# Fitting a minibinder to a DUF2087 domain

The surface this binder covers has two parts: an exposed strand that runs into an arginine-rich loop and the start of a helix, and a neighbouring helical face where nonpolar side chains sit between charged ones. It belongs to a DUF2087 domain-containing protein from Pseudolysinimonas.

Target sequence: MPVPDESVRRFLVRGEDTIDRYPRRQTDRRMLLQWIADRTFPPGEPALTESEVNGRLYRYSEDVAVLRRYLVDAGMLDRSSDGTAYRRILISVVE

The starting minibinder, 63 residues long: PPTPEEELRGLAPAERLAWRMMDADEVVDGPDYVPAKHFERYMRMAAEIVDRLEALRAKGEAQ

All structures here are predictions, and every verdict on binding is computed from them rather than measured.

In the starting model, binder residues D32, V34 and A36 form backbone hydrogen bonds with target R24, Y22 and D20. The binder's second helix brings E15, W19 and D23 up to target R24 and R29, while its third helix lies across target D63, V66, R69 and Y70. Each variant is built on the best design so far, called the reference, and compared with it.

## The strand and the loop after the first helix

Y33M replaces a tyrosine in the binder's strand that rests against target F11, R21 and P23. Predicted affinity is essentially unchanged, so the reference keeps tyrosine. Methionine reaches the same residues plus target R10, which suggests that a long, flexible side chain can stand in for the ring.

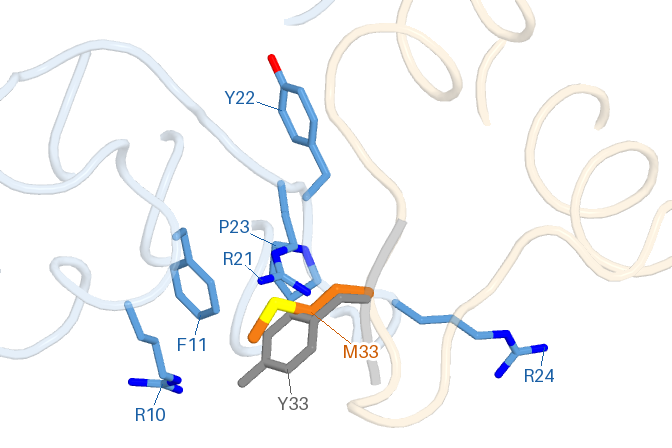
Y33M beside target R10, F11, R21 and P23, with the old side chain in gray, the new one in orange and target residues in blue. Each close-up shows one of several predicted models, with close polar atoms joined by dashes; a bond that most other predictions lack is treated as absent in the text.

In the loop after the binder's first helix, L11M changes a leucine that touches target Q26. Predicted affinity holds steady, and leucine stays. Methionine makes the same contact, and a hydrogen bond from binder E7 to the Q26 backbone disappears at no evident cost.

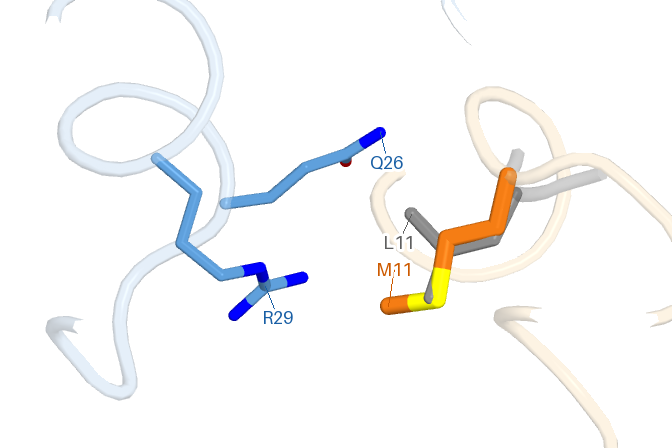
L11M with target Q26 and R29.

## The third helix and its neighbours

E40H changes a third-helix glutamate that hydrogen-bonds to target S61 and lies against D63 and V66. Predicted affinity increases, and this variant becomes the reference. Histidine preserves those contacts, adds hydrogen bonds to target Y22 and D63, and settles against Y22. Its ring can both donate and accept hydrogen bonds, which may suit this partly polar, partly aromatic site.

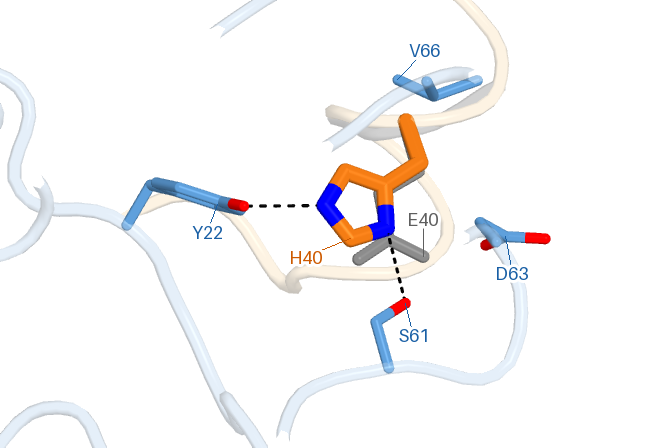
E40H among target Y22, S61, D63 and V66.

W19Y+A47E alters a second-helix tryptophan lying against target R24 and R29, along with a third-helix alanine that just grazes target R69. Predicted affinity decreases sharply, and neither replacement is kept. Y19 still meets both arginines and hydrogen-bonds to the backbone of target P23, while E47 contacts R69. Elsewhere, binder L11 loses target Q26, and binder H40 loses its bond to D63. The smaller ring may cover the arginines less well, although either replacement could be responsible.

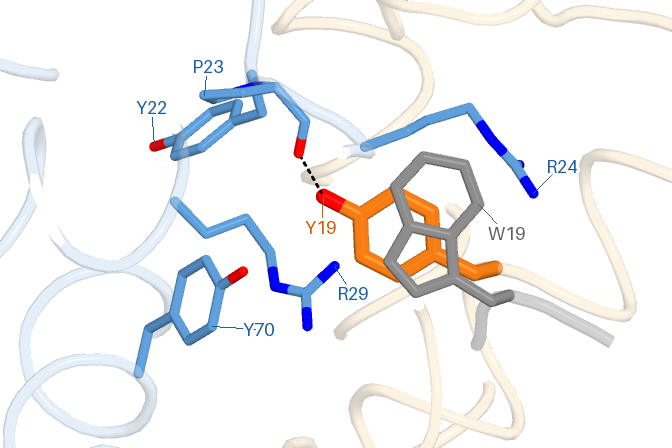
W19Y near target P23, R24 and R29.

Y33E+A36L changes the strand tyrosine, now touching target F11 and R21, and an alanine at the start of the third helix that nestles against target I19, D20 and Y22. The result is a large decrease in predicted affinity, and the pair is dropped. The model cannot place this binder reliably, so there are no new contacts to interpret. Leucine might crowd the backbone pairing with D20, or glutamate might be a poor substitute for the tyrosine's broad surface.

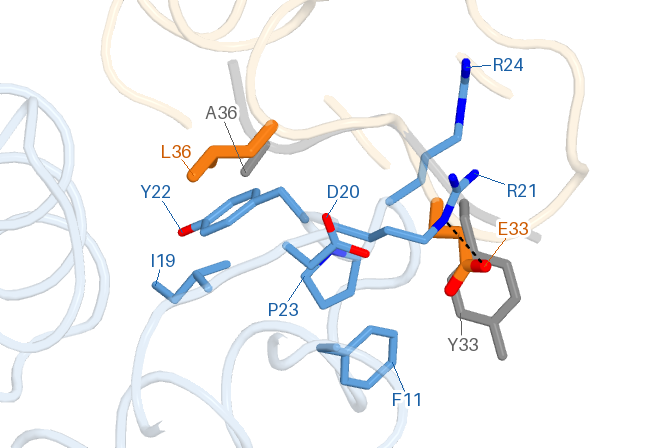
Y33E+A36L with target F11, I19, D20, R21 and Y22.

A47M lengthens the third-helix alanine at the fringe of target R69. There is no clear change in predicted affinity, so alanine remains. Methionine reaches target V66, R69 and Y70, and binder E7 picks up target R25, a reminder that extra contacts need not improve a prediction.

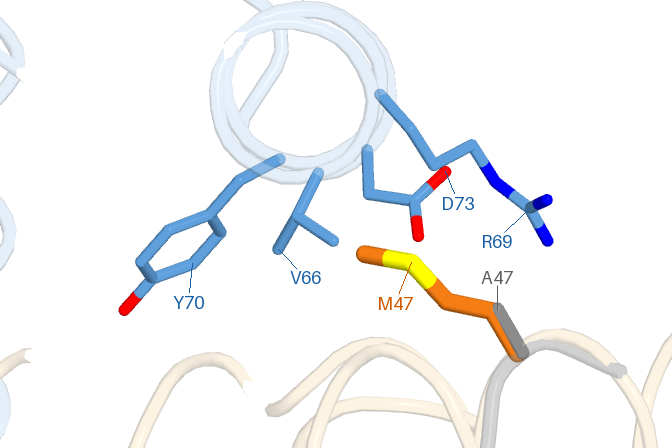
A47M facing target V66, R69 and Y70.

## Along the target's arginine loop and strand

E7D shortens a first-helix glutamate that hydrogen-bonds to target Q26 through both its backbone and its side chain. Predicted affinity stays about level, and the reference stands. Aspartate only brushes target R24 and Q26, so the original bonds seem to contribute little.

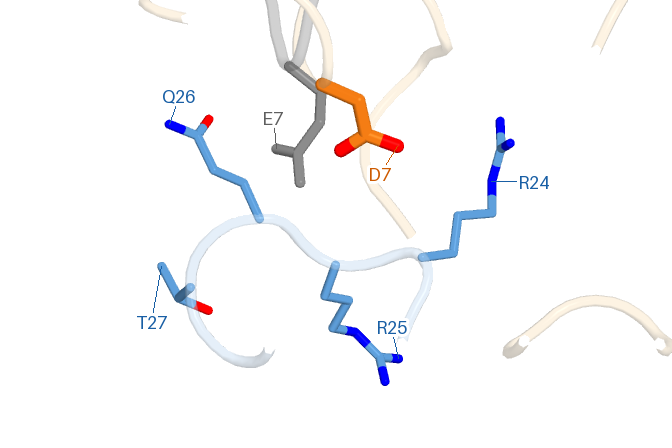
E7D beside target R24, R25 and Q26.

E7Q takes the same Q26-bonded glutamate and removes its charge while preserving its length. This leaves predicted affinity much as it was, and E7 is retained. Glutamine also makes only faint contact with target R24 and Q26, suggesting that a negative charge is optional here despite the nearby arginines.

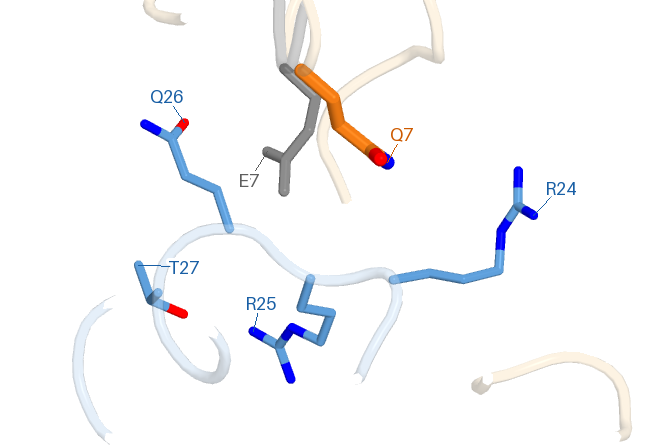
E7Q beside target R24, R25 and Q26.

D32I puts a branched, nonpolar side chain on the binder loop residue whose backbone pairs with target R24. Predicted affinity hardly moves, and aspartate stays. Isoleucine makes the same backbone hydrogen bond, which probably explains why such different chemistry is tolerated.

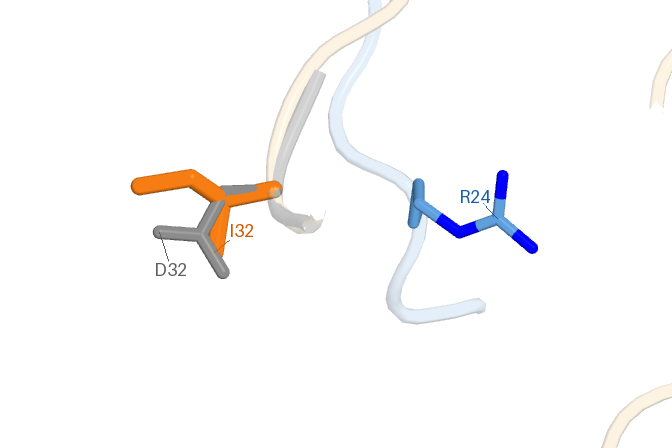
D32I next to target R24.

V34A trims a valine in the binder's strand whose backbone pairs with target Y22. Predicted affinity decreases, so valine is kept. The backbone bond survives, but the surroundings shift: binder W19 and F39 lose target R29, and binder M43 loses target Y70, while new contacts form with target P23, R24 and R25. Valine favors strand conformations and may brace this part of the binder, so a side chain can plausibly matter without touching the target.

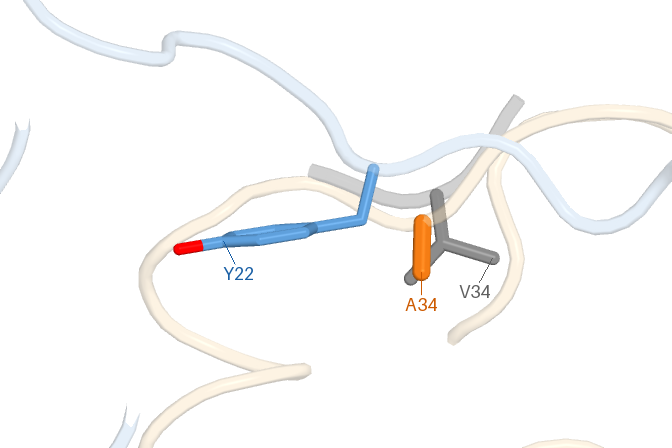
V34A opposite target Y22.

## The target's helical face and the interface rim

R9E+M43F combines a charge reversal in a binder loop, where the arginine has no lasting target contact, with replacement of a third-helix methionine that leans on target Y70. Predicted affinity increases, and both replacements enter the reference. F43 spans target V66, R69 and Y70, and the E9 backbone hydrogen-bonds to target Q26. Binder F39 lets go of target R29, and binder H40 of S61. A rigid ring may fill the helical face better, and glutamate may suit the positively charged neighbourhood, but their contributions cannot be separated.

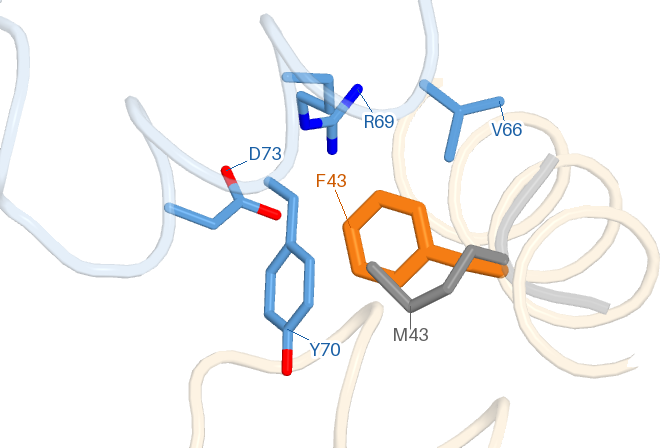
M43F against target V66, R69 and Y70.

P2L+E7F changes a proline near the binder's N terminus that skims target R25, and the glutamate that now touches R25 and bonds to Q26. A decrease in predicted affinity follows, and the reference is unchanged. Neither new side chain holds a target contact, and the bonds from binder E9 to Q26 and binder H40 to D63 disappear. Since position 7 tolerates aspartate and glutamine, the bulky ring or the missing proline is a likelier cause than the loss of glutamate itself.

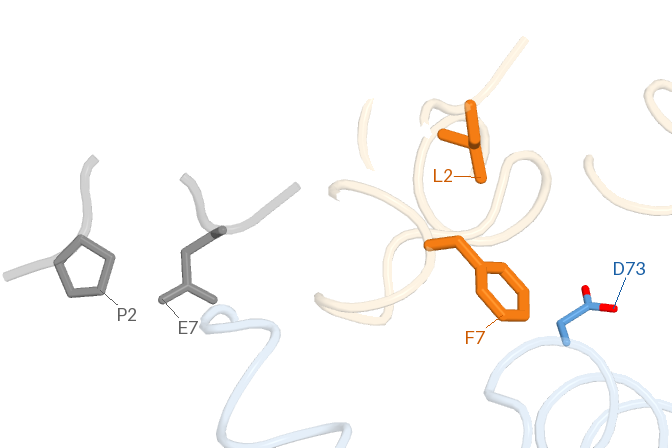
P2L+E7F with target D73, the old binder laid onto the new pose.

H40D puts an acid in place of the histidine that hydrogen-bonds to target Y22 and D63 and touches V66. Predicted affinity is about the same, and histidine stays. Aspartate contacts D63 and V66, loses the hydrogen bonds and brings its negative charge close to that of D63. The contacts do not explain this tolerance, which cautions against attributing the earlier E40H gain simply to charge removal or added hydrogen bonds.

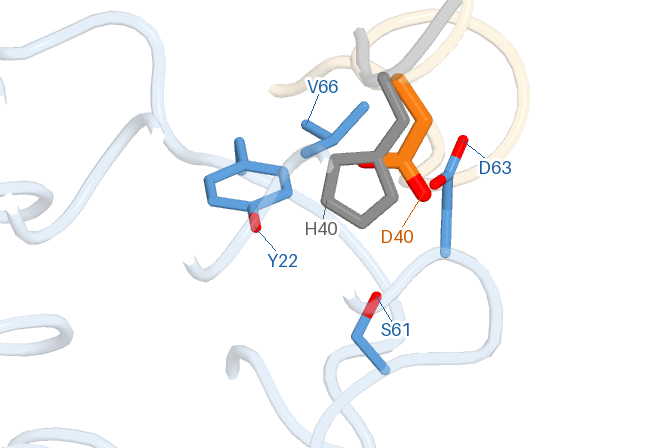
H40D among target Y22, S61, D63 and V66.

Y33I+F43W replaces two binder rings, the tyrosine against target F11 and R21 and the phenylalanine across target V66, R69 and Y70. Predicted affinity decreases steeply, and both are left as they were. I33 retains only R21. W43 keeps V66 and Y70 but trades R69 for target D73, and binder E9 loses its bond to Q26. Tryptophan may be too large for the site, or isoleucine too short for its own.

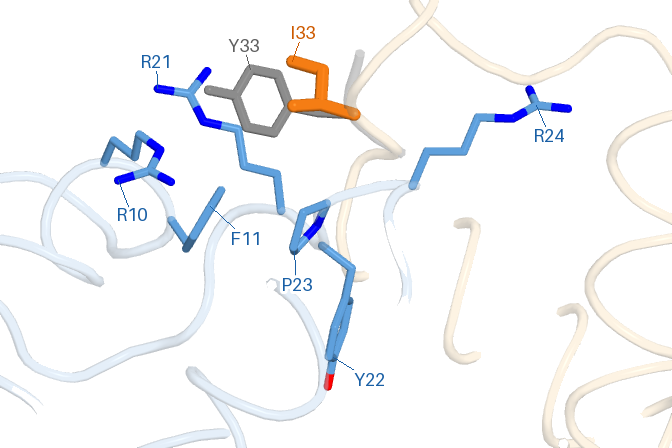
Y33I near target F11, R21 and P23.

A12S+F43A adds a hydroxyl to a binder loop alanine touching target D73 and removes the ring that covers target V66, R69 and Y70. The variant is set aside after a large decrease in predicted affinity. S12 hydrogen-bonds to D73, but A43 reaches only V66. Binder E15 also loses its salt bridge to target R29 and its hydrogen bond to Y70, ending up near the like-charged D73. A gap left by the ring is a plausible cause, though serine could also disturb this region.

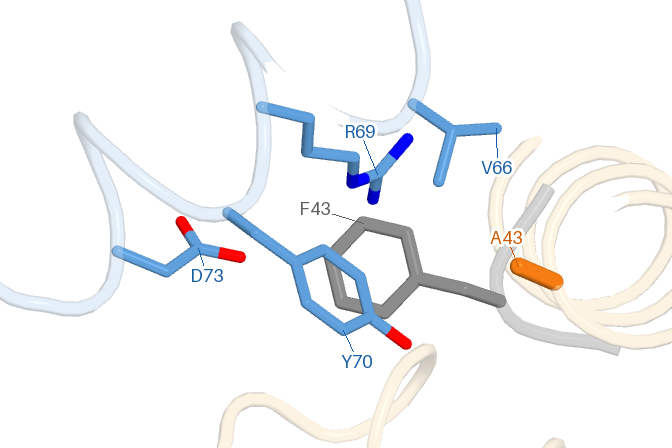
F43A facing target V66, R69, Y70 and D73.

## The strand and its surroundings

E9N+Y33S changes the loop glutamate whose backbone bonds to target Q26 and the tyrosine resting on target F11 and R21. Predicted affinity decreases, and neither is carried forward. N9 has no persistent contact, and S33 only skims the target from R21 to R24. Binder E7, A12 and H40 also lose interactions. Serine probably offers too little surface to replace tyrosine, although the asparagine may share the cost.

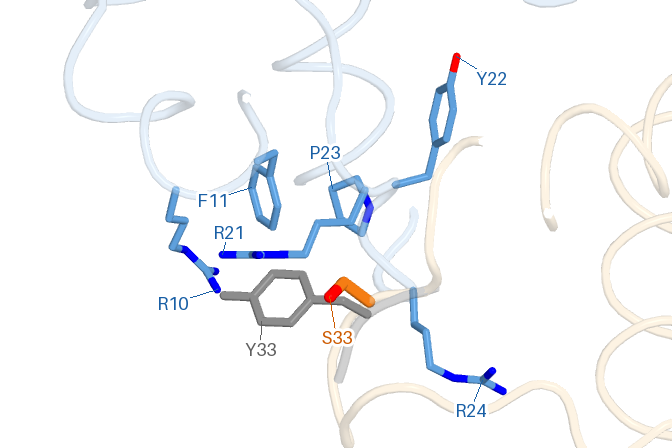
Y33S beside target F11 and R21 through R24.

E7T+P35N replaces the glutamate at target R25 and Q26 and a proline in the binder's strand that lightly touches target D20 and R21. Predicted affinity shows no real change, so the reference stands. T7 hydrogen-bonds to target R24 and R29, binder E6 forms a salt bridge with target R25, and N35 remains peripheral. The gains may offset the lost contacts of binder E9 with Q26 and binder Y33 with F11, or these contacts may all matter little.

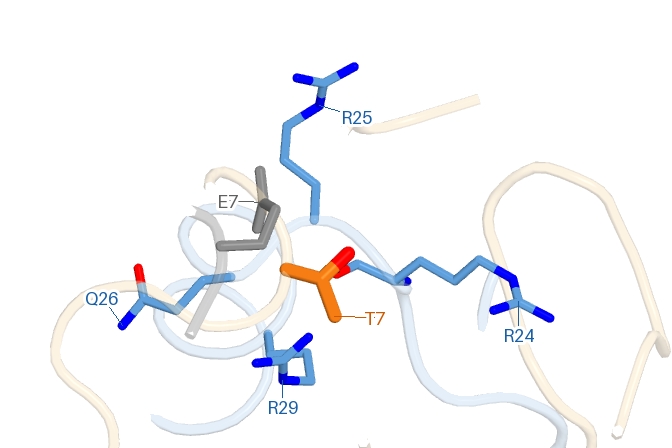
E7T with target R24, R25, Q26 and R29.

W19Y+V28A changes the tryptophan against target R24 and R29, together with a binder loop valine at the edge of R24. Predicted affinity decreases greatly, and the pair is discarded. Y19 again meets both arginines and bonds to the backbone of target P23, while A28 makes no stable contact. Binder D32 gains a salt bridge to target R25, but the backbones of binder E7 and E9 lose Q26. Two large decreases now share W19Y, which points to a need for tryptophan's broad ring, though neither variant isolates it.

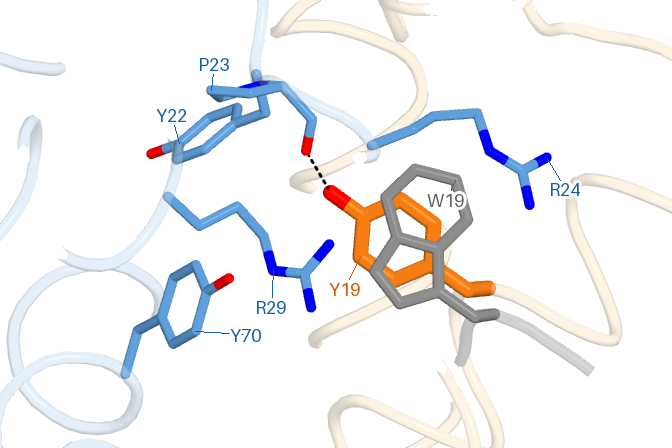
W19Y with target Y22, P23, R24 and R29.

P35S swaps the strand proline, in glancing contact with target D20 and R21, for serine. Predicted affinity increases, making this the new reference. Serine's own contacts are just as faint. The backbone of binder V27 gains a hydrogen bond to target R24, while binder Y33 loses F11 and binder H40 loses its bond to D63. The contacts offer no clear explanation. Removing proline might relax the strand, but asparagine brings no gain here when paired with E7T.

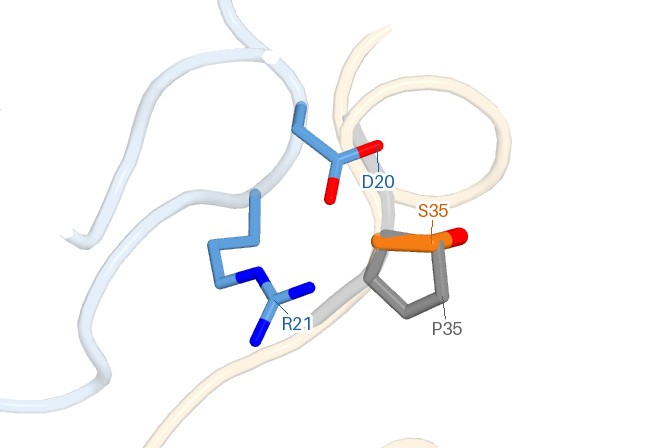
P35S beside target D20 and R21.

## The whole interface

The best design overall carries R9E+P35S+E40H+M43F. Its predicted affinity is far higher than that of the starting binder, and its interface is modelled with confidence.

Final sequence: PPTPEEELEGLAPAERLAWRMMDADEVVDGPDYVSAKHFHRYFRMAAEIVDRLEALRAKGEAQ

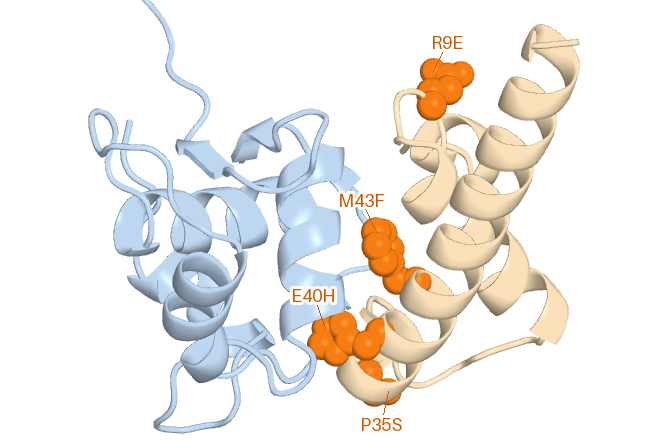
The final complex, with the target in pale blue, the binder in pale orange and side chains that differ from the start as orange spheres.

The predictions favor a binder that pairs its backbone with target D20, Y22 and R24 through positions 36, 34 and 32. Along that stretch, they prefer valine to alanine at 34 and serine to proline at 35. Position 33 accepts tyrosine or methionine, whereas variants with glutamate, isoleucine or serine there lose predicted affinity, each alongside another replacement. A small alanine remains the safer choice at 36.

Against target R24 and R29, the favored designs keep a broad tryptophan at binder position 19, flanked by salt bridges from E15 and D23. On the target's helical face, they place phenylalanine at binder position 43 across V66, R69 and Y70, with binder R44 and D51 pairing with target D63 and R69. Histidine is preferred to glutamate at 40, although aspartate does about as well as histidine in a later reference.

Binder positions 11, 32 and 47 each tolerate a single replacement, and position 7 accepts several polar side chains. The predictions argue against trimming V34 and, on the evidence of paired replacements, against shrinking W19, enlarging A36, or making F43 either larger or much smaller.